# An antibody Fv against an FHA domain

The starting design is an antibody Fv whose heavy chain (HC) and light chain (LC) both contact the target, a chordate FHA domain-containing protein.

Target sequence: MKGYLKTTGWVFKLQAETTTVGTHRDCDLCLQNGGVEEHHALIEWSKSEPCFVLSDLNSAHGTYVNDCRIHNAAVRLTPGDELHFGYGGSTYQLAVESPSMSDIIYKLSICV

Starting design: VH: QVQLVQSGAELKKPGSSVKVSCKASGYTFTIYNMNWVKQAPGQGLEWIGRILPYMDETHYNQDFKDKATLTVDKSTNTAYMELSSLRSEDTAVYYCARNSKGGGLDWGQGTLVTVSS VL: DIQMTQSPSTLSASVGDRVTITCKASENIDDYLSWYQQKPGKAPKLLIYGADELHTGVPSRFSGSGSGTDFTLTISSLQPDDFATYYCGQYYSYDRTFGQGTKVEVK

Structure prediction before any mutation:
């Protein structure tokens, strides 16, 4: 599945398998804003769901989906979901381009 | 520094099984896929499958789904590949290879498995 | 399955030569392509990921280009250490597939 994280003036292409997020130079999405751990979050394509799944790796300052914190948990993502990590950084909107899943669906997401 | 250290060479008879280990160090084992790749003598590279330790999630090349079983031990940072019902065609060097930045692969030193009567 | 076809299968070259190896994918793989170097009895070594991103510690004489279906590995000035077999690999699909290899040997 092809996925993208869109932000102002920039698009980050998700890896086909897994995308690592953090401050460590080996992370796929390398973030420098405050409150981001060396290994902060993981985004993967789950064939069995099927969807992208975002996991928070027990971060101290949080992983957020539509401004709702997920804590040491994994959540299913929907195209249009807005992600941010820690504080003071960019907001990323998930987009996909698969023809079978190319619908842009604007859904209200329920946070805990 | 990333290191993948594989178990030693194996000499096996047809019909038996073998379990190859791959001990990882120098990176966060749980969040990077571990791949397994076959290289038969004088041949190219053939992807067998991968496992994501964090989710214990596997994906297999269809050609290997009845041949290979991938597992991990997160307490020892070790990946395993078991090959069943060995045949002479299974003679090869087998590599573990972890995902690195951008989806490239960092490789172990390889394990020669020889299947001979 | 996405088939990866490398050419040439074997290439004879001298130190100092510019070497070009091609890799063609059977369908669009965007830039999800890596290049590996393998010497006899050794594991493959990552050179390039994302079609054109040089892996840490790889000499700058190596470069990659291409997107879609046609990809190129270039060695700008061949060194004695560069005689080896080179493989491309795609990771666009869930199954990784590799080219059959290109052996670069001394002329």
């Amino acid at each position: 599945m092809k996925g993208y994280l869109k932000t102002t003036g920039w698009v980050f292409k998700l890896q086909a398998e897994t995308t690592t997020v953090g401050t460590h130079r080996d992370c796929d999405l390398c973030l420098q804003n405050g409150g981001v751990e060396e290994h902060h979050a993981l985004i993967e394509w789950s064939k069995s769901e099927p969807c992208f799944v975002l996991s928070d790796l027990n971060s101290a300052h949080g992983t957020y989906v539509n401004d709702c914190r997920i804590h040491n948990a994994a959540v299913r993502l929907t195209p249009g979901d807005e992600l941010h990590f820690g504080y003071g950084g960019s907001t990323y909107q998930l987009a996909v381009e698969s023809p079978s899943m190319s619908d842009i669906i604007y859904k209200l997401s329920i946070c805990v | 520094q990333v290191q993948l250290v594989q178990s030693g060479a194996e000499l096996k008879k047809p019909g038996s099984s073998v379990k190859v280990s791959c001990k990882a160090s120098g990176y966060t084992f749980t969040i990077y896929n571990m791949n397994w790749v076959k290289q038969a003598p004088g041949q190219g590279l053939e992807w067998i499958g991968r496992i994501l330790p964090y989710m214990d999630e596997t994906h297999y090349n269809q050609d290997f789904k009845d041949k290979a079983t991938l597992t991990v031990d997160k307490s020892t940072n070790t990946a395993y590949m078991e090959l069943s019902s060995l045949r002479s065609e299974d003679t090869a060097v087998y590599y573990c290879a972890r995902n690195s930045k951008g989806g490239g692969l960092d490789w172990g030193q390889g394990t020669l498995v020889t299947v001979s009567s | 399955d996405i088939q990866m076809t490398q050419s040439p299968s074997t290439l004879s070259a001298s130190v100092g030569d510019r070497v070009t190896i091609t890799c063609k994918a059977s369908e669009n793989i965007d830039d999800y392509l890596s290049w590996y170097q393998q010497k006899p009895g050794k594991a493959p070594k990552l050179l390039i990921y994302g079609a054109d991103e040089l892996h840490t510690g790889v000499p700058s004489r190596f470069s990659g280009s291409g997107s879609g279906t046609d990809f190129t590995l270039t060695i700008s000035s061949l060194q004695p250490d560069d005689f080896a077999t080179y493989y491309c690999g795609q990771y666009y699909s869930y199954d990784r597939t590799f080219g059959q290899g290109t052996k670069v040997e001394v002329k």

Numbering is sequential along each chain. Binder residues carry HC or LC, and all others belong to the target.

HC Arg50 and LC Arg96 form salt bridges with Glu17, and HC Asn99 hydrogen-bonds to it. HC Ile31 rests against Thr20, His39 and Leu57, while HC Lys101 lies along Asp26. LC Asp31 pairs with Lys13, and LC Tyr94 meets Trp45 and Lys47.

All structures and outcomes here are computed, and none has been tested experimentally. Each step is compared with the baseline, the best design so far.

## Step 1: HC isoleucine 31 to valine, glutamate 57 to histidine and asparagine 99 to arginine

Together these substitutions are predicted to be beneficial, and they become the baseline. HC Arg99 reaches further than asparagine, pairing with Asp28 and hydrogen-bonding to Gln15 and the Thr18 backbone. HC His57 removes a negative charge near Glu44, while HC Val31 keeps only the His39 contact. Better charge matching is a plausible cause, though no substitution is isolated.

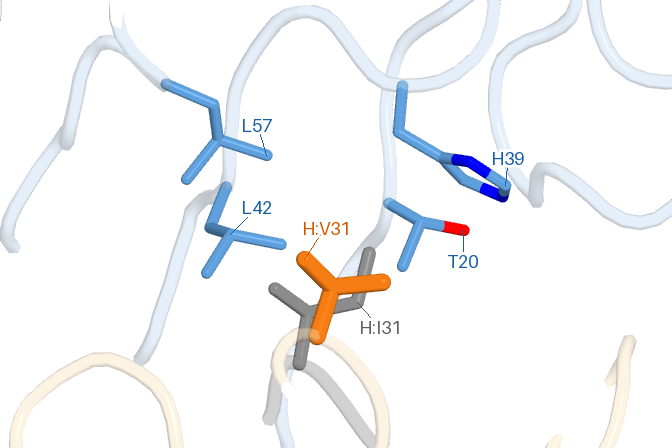
HC isoleucine 31 (gray) to valine (orange), with target Thr20, His39, Leu42 and Leu57 in blue. Dashes in these pictures mark polar contacts in a single prediction; the text counts only contacts that most of the models share.

## Step 2: HC arginine 99 to lysine

Predicted affinity rises, and lysine is carried forward. This CDR-H3 residue keeps the same interactions with Gln15, Glu17, Thr18 and Asp28, so the contacts do not explain the gain. The compact ammonium group may fit this polar site better than a broad guanidinium.

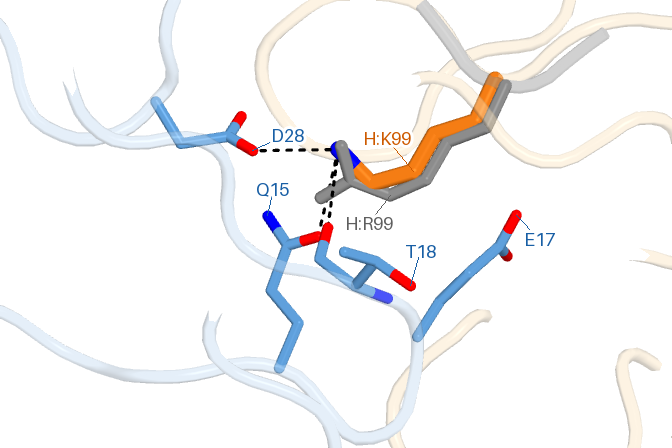
HC arginine 99 to lysine, with Gln15, Glu17, Thr18 and Asp28.

## Step 3: HC methionine 55 to phenylalanine

The substitution is predicted to be neutral, leaving the baseline unchanged. Methionine in CDR-H2 only grazes Leu42, Glu44 and Ser55. The ring settles against Ser55, but covering a small polar residue apparently offers little.

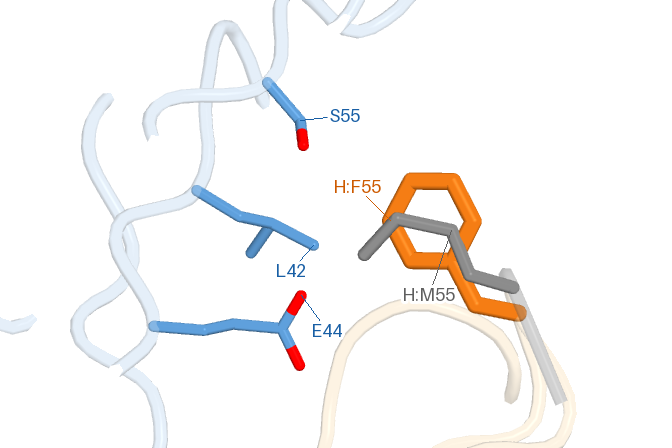
HC methionine 55 to phenylalanine, with Leu42, Glu44 and Ser55.

## Step 4: HC tyrosine 54 to leucine, HC lysine 99 to arginine and LC tyrosine 94 to glutamate

This variant is predicted to bind more weakly and is dropped. HC Leu54 loses tyrosine's hydrogen bond to Asn72 and most of its contact with Leu57. HC Arg99 adds a salt bridge to Glu17 but reverses the preceding gain. Either could outweigh the new hydrogen bonds from LC Glu94 to Trp45 and the Lys47 backbone.

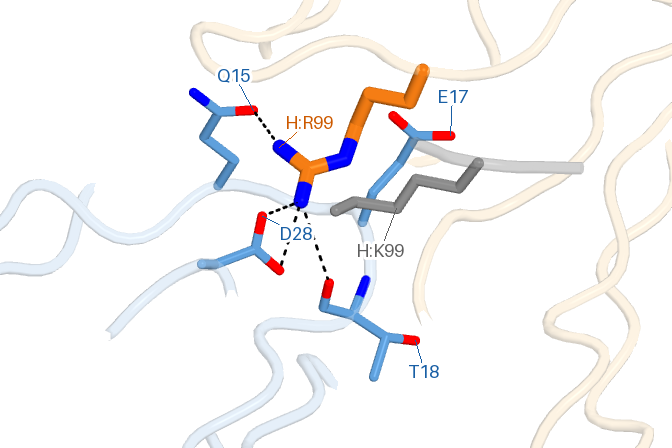
HC lysine 99 to arginine, with Gln15, Glu17, Thr18 and Asp28.

## Step 5: HC methionine 55 to phenylalanine, HC serine 100 to valine and LC glutamate 53 to isoleucine

Predicted affinity holds level, and the baseline stays. HC Phe55 again meets Ser55. HC position 100 only brushes Asp28, and LC position 53 has no lasting target contact, so the added hydrophobic groups probably find little to bury.

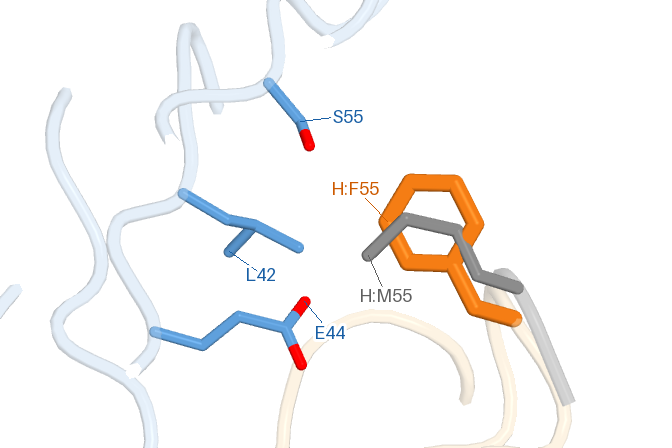
HC methionine 55 to phenylalanine, with Leu42, Glu44 and Ser55.

## Step 6: LC tyrosine 94 to glutamate

Alone, this substitution is predicted to be neutral and is not kept. Tyrosine in CDR-L3 lies against Trp45 and Lys47. Glutamate adds a hydrogen bond to the former and a salt bridge to the latter, which may only repay the cost of desolvating its charge.

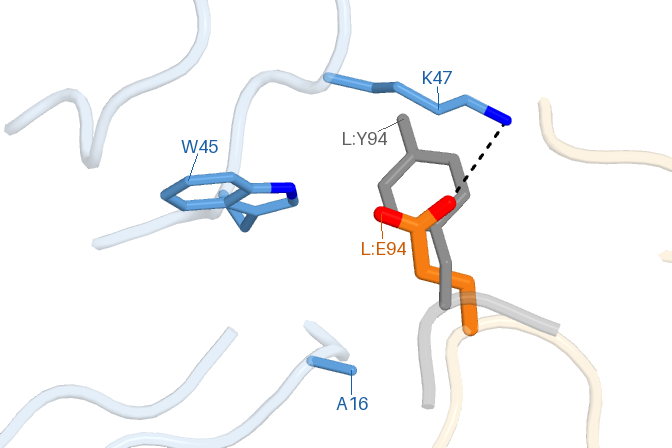
LC tyrosine 94 to glutamate, with Ala16, Trp45 and Lys47.

## Step 7: LC tyrosine 32 to aspartate, tyrosine 91 to tryptophan and tyrosine 94 to glutamate

Binding is expected to be about the same, so the baseline stands. LC Asp32 trades tyrosine's packing and its hydrogen bond to the Leu14 backbone for a salt bridge with Lys13, but LC Asp31 loses its own. LC Trp91 remains peripheral, and LC Glu94 again pairs with Lys47.

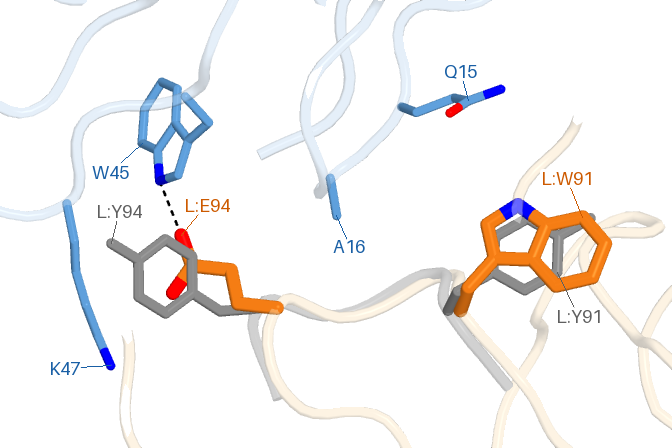
LC tyrosine 91 to tryptophan and tyrosine 94 to glutamate, with Gln15, Ala16, Trp45 and Lys47.

## Step 8: HC threonine 28 to aspartate, HC methionine 55 to phenylalanine and LC tyrosine 32 to aspartate

This combination is predicted to bind more tightly and becomes the baseline. LC Asp32 now pairs with Lys13 without displacing LC Asp31, and HC Phe55 covers Ser55. HC Asp28, like threonine, only skims His39. Nearby, HC Tyr32 and HC Arg98 both engage Asp26. Two of these substitutions have appeared in neutral steps, so the gain may depend on HC Asp28 or on the combination.

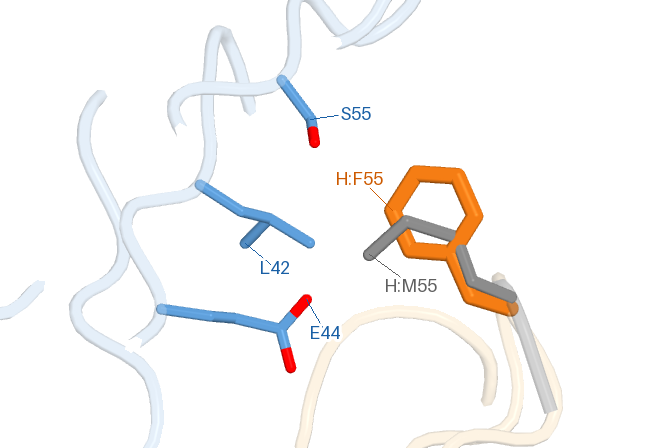
HC methionine 55 to phenylalanine, with Leu42, Glu44 and Ser55.

## Step 9: HC lysine 99 to asparagine, HC glycine 103 to serine and LC arginine 96 to isoleucine

Predicted affinity falls, and the variant is discarded. HC Asn99 and LC Ile96 both lose touch with the target, removing salt bridges to Asp28 and Glu17 respectively. A new hydrogen bond from HC Ser103 to Gln15 seemingly cannot replace the positive charge over this acidic patch.

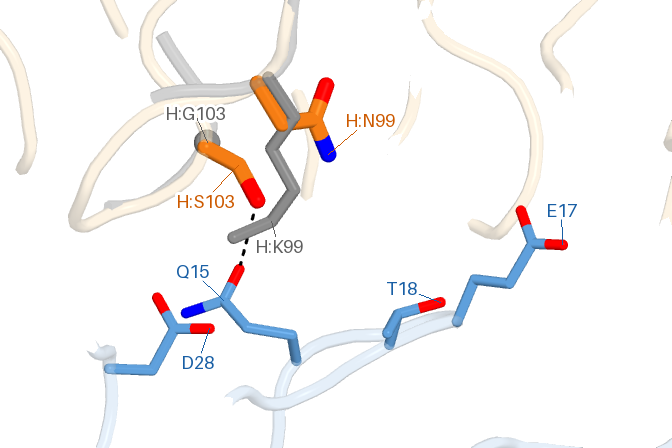
HC lysine 99 to asparagine and glycine 103 to serine, with Gln15, Glu17, Thr18 and Asp28.

## Step 10: HC lysine 99 to arginine

The return to arginine is predicted to be deleterious, so lysine stays. Arginine keeps lysine's partners and adds a hydrogen bond to the Thr18 backbone, while HC Tyr32 slips off Asp26. As in step 2, fit may matter more than an extra contact.

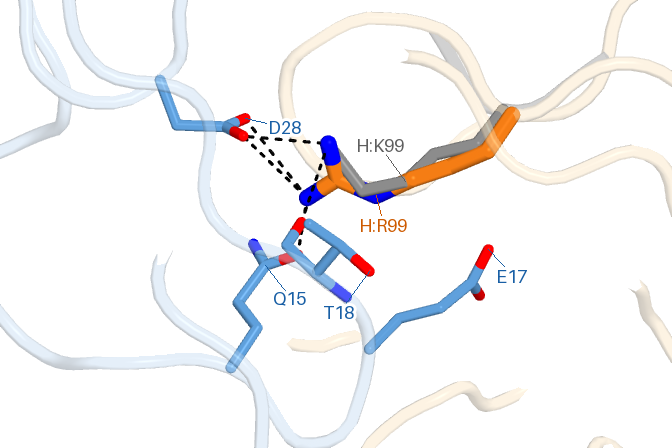
HC lysine 99 to arginine, with Gln15, Glu17, Thr18 and Asp28.

## Step 11: HC aspartate 28 to isoleucine, valine 31 to isoleucine and asparagine 33 to proline

The result is expected to be a weaker binder and is set aside. The isoleucines extend CDR-H1 packing across Thr20, His39, Leu42 and Leu57. However, HC Pro33 cannot keep asparagine's hydrogen bond to Thr18, and HC Tyr32 loses its own to His39. These polar losses may outweigh the added packing.

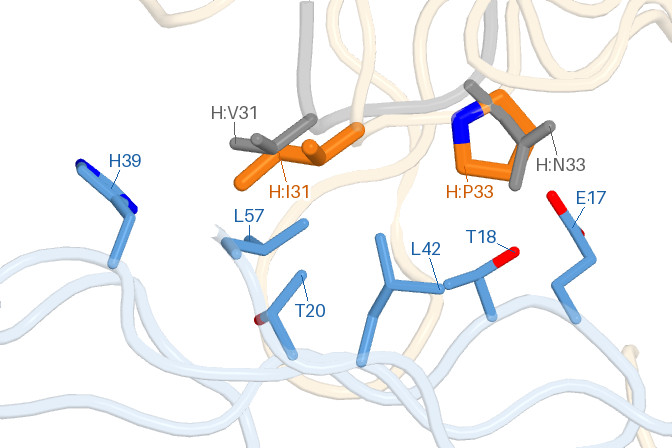
HC valine 31 to isoleucine and asparagine 33 to proline, with Glu17, Thr18, Thr20, His39, Leu42 and Leu57.

## Step 12: HC leucine 52 to tyrosine, histidine 57 to glutamine and arginine 98 to glutamate

Predicted affinity falls sharply, and the baseline is retained. HC Tyr52 shifts from Glu44 toward Thr18 and Leu42, and HC Gln57 loses histidine's hydrogen bond to Glu44. HC Glu98 gives up the Asp26 salt bridge and brings negative charge toward an acidic loop, a likely contributor.

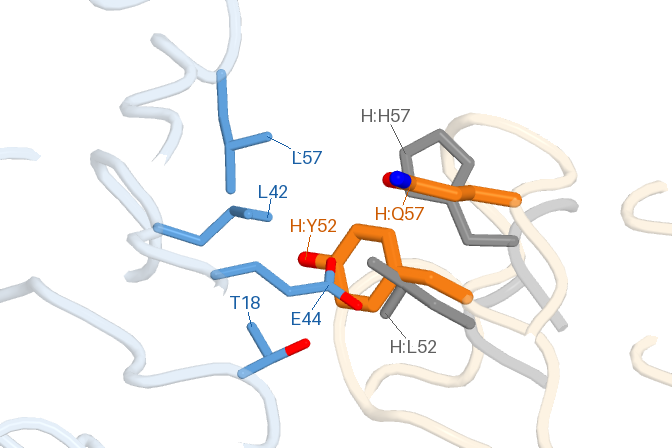
HC leucine 52 to tyrosine and histidine 57 to glutamine, with Thr18, Leu42, Glu44 and Leu57.

## Step 13: HC arginine 98 to leucine, HC glycine 102 to arginine and LC arginine 96 to lysine

These substitutions are predicted to be strongly deleterious and are not adopted. HC Leu98 cannot pair with Asp26, and HC Arg102 makes no firm contact in return. LC Lys96 preserves the Glu17 salt bridge, but HC Asn35 loses its hydrogen bond there. Replacing glycine may also strain CDR-H3.

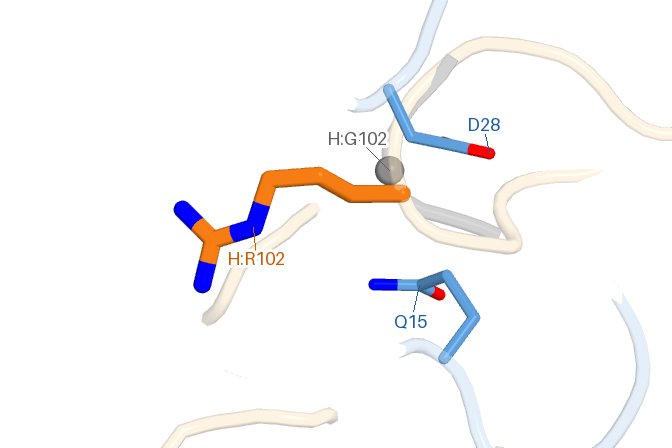
HC glycine 102 to arginine, with Gln15 and Asp28.

## Step 14: HC asparagine 33 to histidine

This variant is predicted to bind much more weakly, so asparagine remains. Histidine still touches Glu17 and hydrogen-bonds to Thr18, yet HC Tyr32 and HC Arg98 both release Asp26. The larger ring may crowd the site and shift neighboring loops.

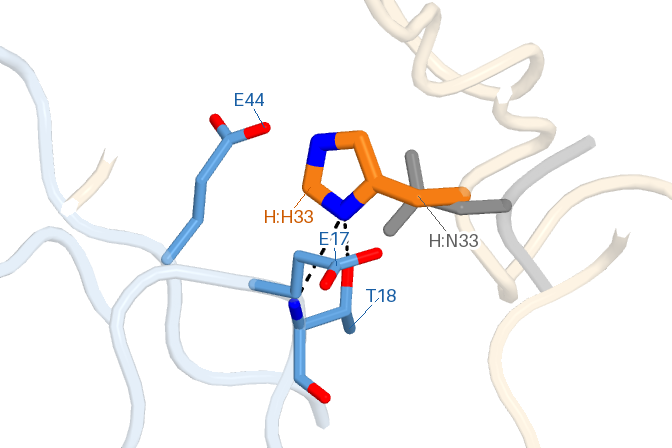
HC asparagine 33 to histidine, with Glu17, Thr18 and Glu44.

## Step 15: HC arginine 50 to glutamate, LC aspartate 31 to threonine and LC serine 93 to proline

A much weaker binder is expected, and the baseline holds. HC Glu50 replaces a salt bridge to Glu17 with a like-charge encounter, while LC Thr31 loses the pairing with Lys13. LC Pro93, like serine, only grazes Ala16. Poorer charge matching is the likeliest explanation.

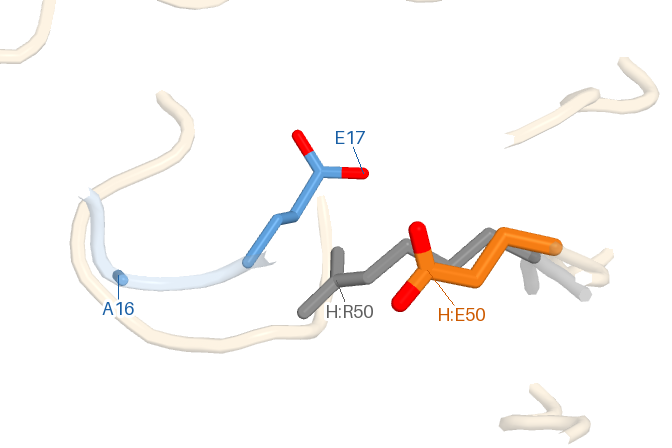
HC arginine 50 to glutamate, with Ala16 and Glu17.

## Step 16: HC tyrosine 32 to asparagine, HC leucine 52 to alanine and LC serine 93 to threonine

Predicted affinity falls, and none is carried forward. HC Asn32 cannot span Thr20, Asp26 and His39 as tyrosine does, and HC Ala52 withdraws from Glu44. LC Thr93 remains marginal. The shorter HC side chains probably leave gaps.

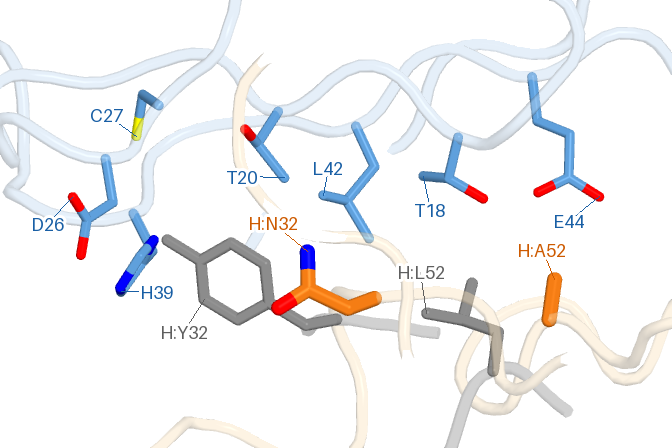
HC tyrosine 32 to asparagine and leucine 52 to alanine, with Thr18, Thr20, Asp26, His39 and Glu44.

## Step 17: LC tyrosine 94 to glutamate

The substitution is again predicted to be neutral, and tyrosine stays. Glutamate gains a hydrogen bond to Trp45 but leaves Ala16, and HC Arg50 loses its Glu17 salt bridge. These changes may cancel.

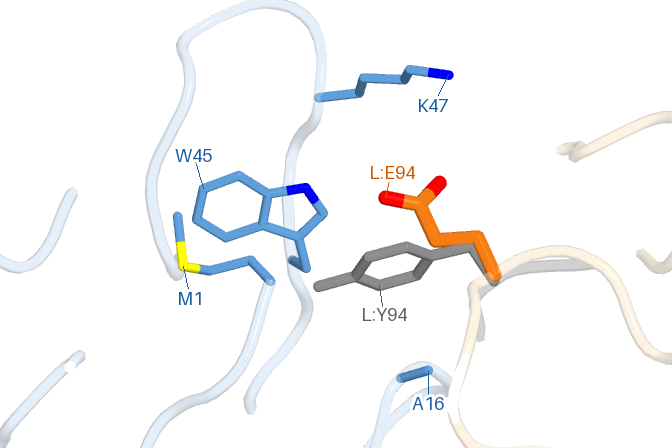
LC tyrosine 94 to glutamate, with Met1, Ala16, Trp45 and Lys47.

## The final design

The best design comes from step 8 and carries HC Asp28, Val31, Phe55, His57 and Lys99 with LC Asp32. It is predicted to bind much more tightly than the start, with a confidently modelled interface.

Final sequence: VH: QVQLVQSGAELKKPGSSVKVSCKASGYDFTVYNMNWVKQAPGQGLEWIGRILPYFDHTHYNQDFKDKATLTVDKSTNTAYMELSSLRSEDTAVYYCARKSKGGGLDWGQGTLVTVSS VL: DIQMTQSPSTLSASVGDRVTITCKASENIDDDLSWYQQKPGKAPKLLIYGADELHTGVPSRFSGSGSGTDFTLTISSLQPDDFATYYCGQYYSYDRTFGQGTKVEVK

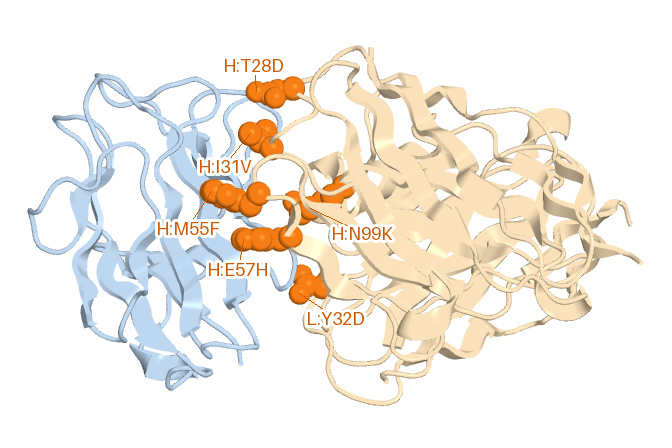
The whole final complex, with target pale blue, binder pale orange and side chains that differ from the start as orange spheres.

## What the target wants

The predictions favor positive charge facing the acidic loops: HC Arg50 and LC Arg96 at Glu17, HC Arg98 at Asp26, and HC Lys99 at Asp28. Lys13 suits the opposite charge, supplied by LC Asp30, Asp31 and Asp32. Around these pairs, the models favor an aromatic HC Tyr32 reaching His39, a small polar HC Asn33 at Thr18, HC Leu52 and His57 at Glu44, and HC Tyr54 against Leu57. LC position 94 accepts tyrosine or glutamate.

Single substitutions give the clearest predictions, favoring lysine over arginine at HC position 99 and asparagine over histidine at HC position 33. Combined substitutions argue, less directly, against removing or reversing the positive charges, shortening HC Tyr32, or trading polar contacts for hydrophobic bulk.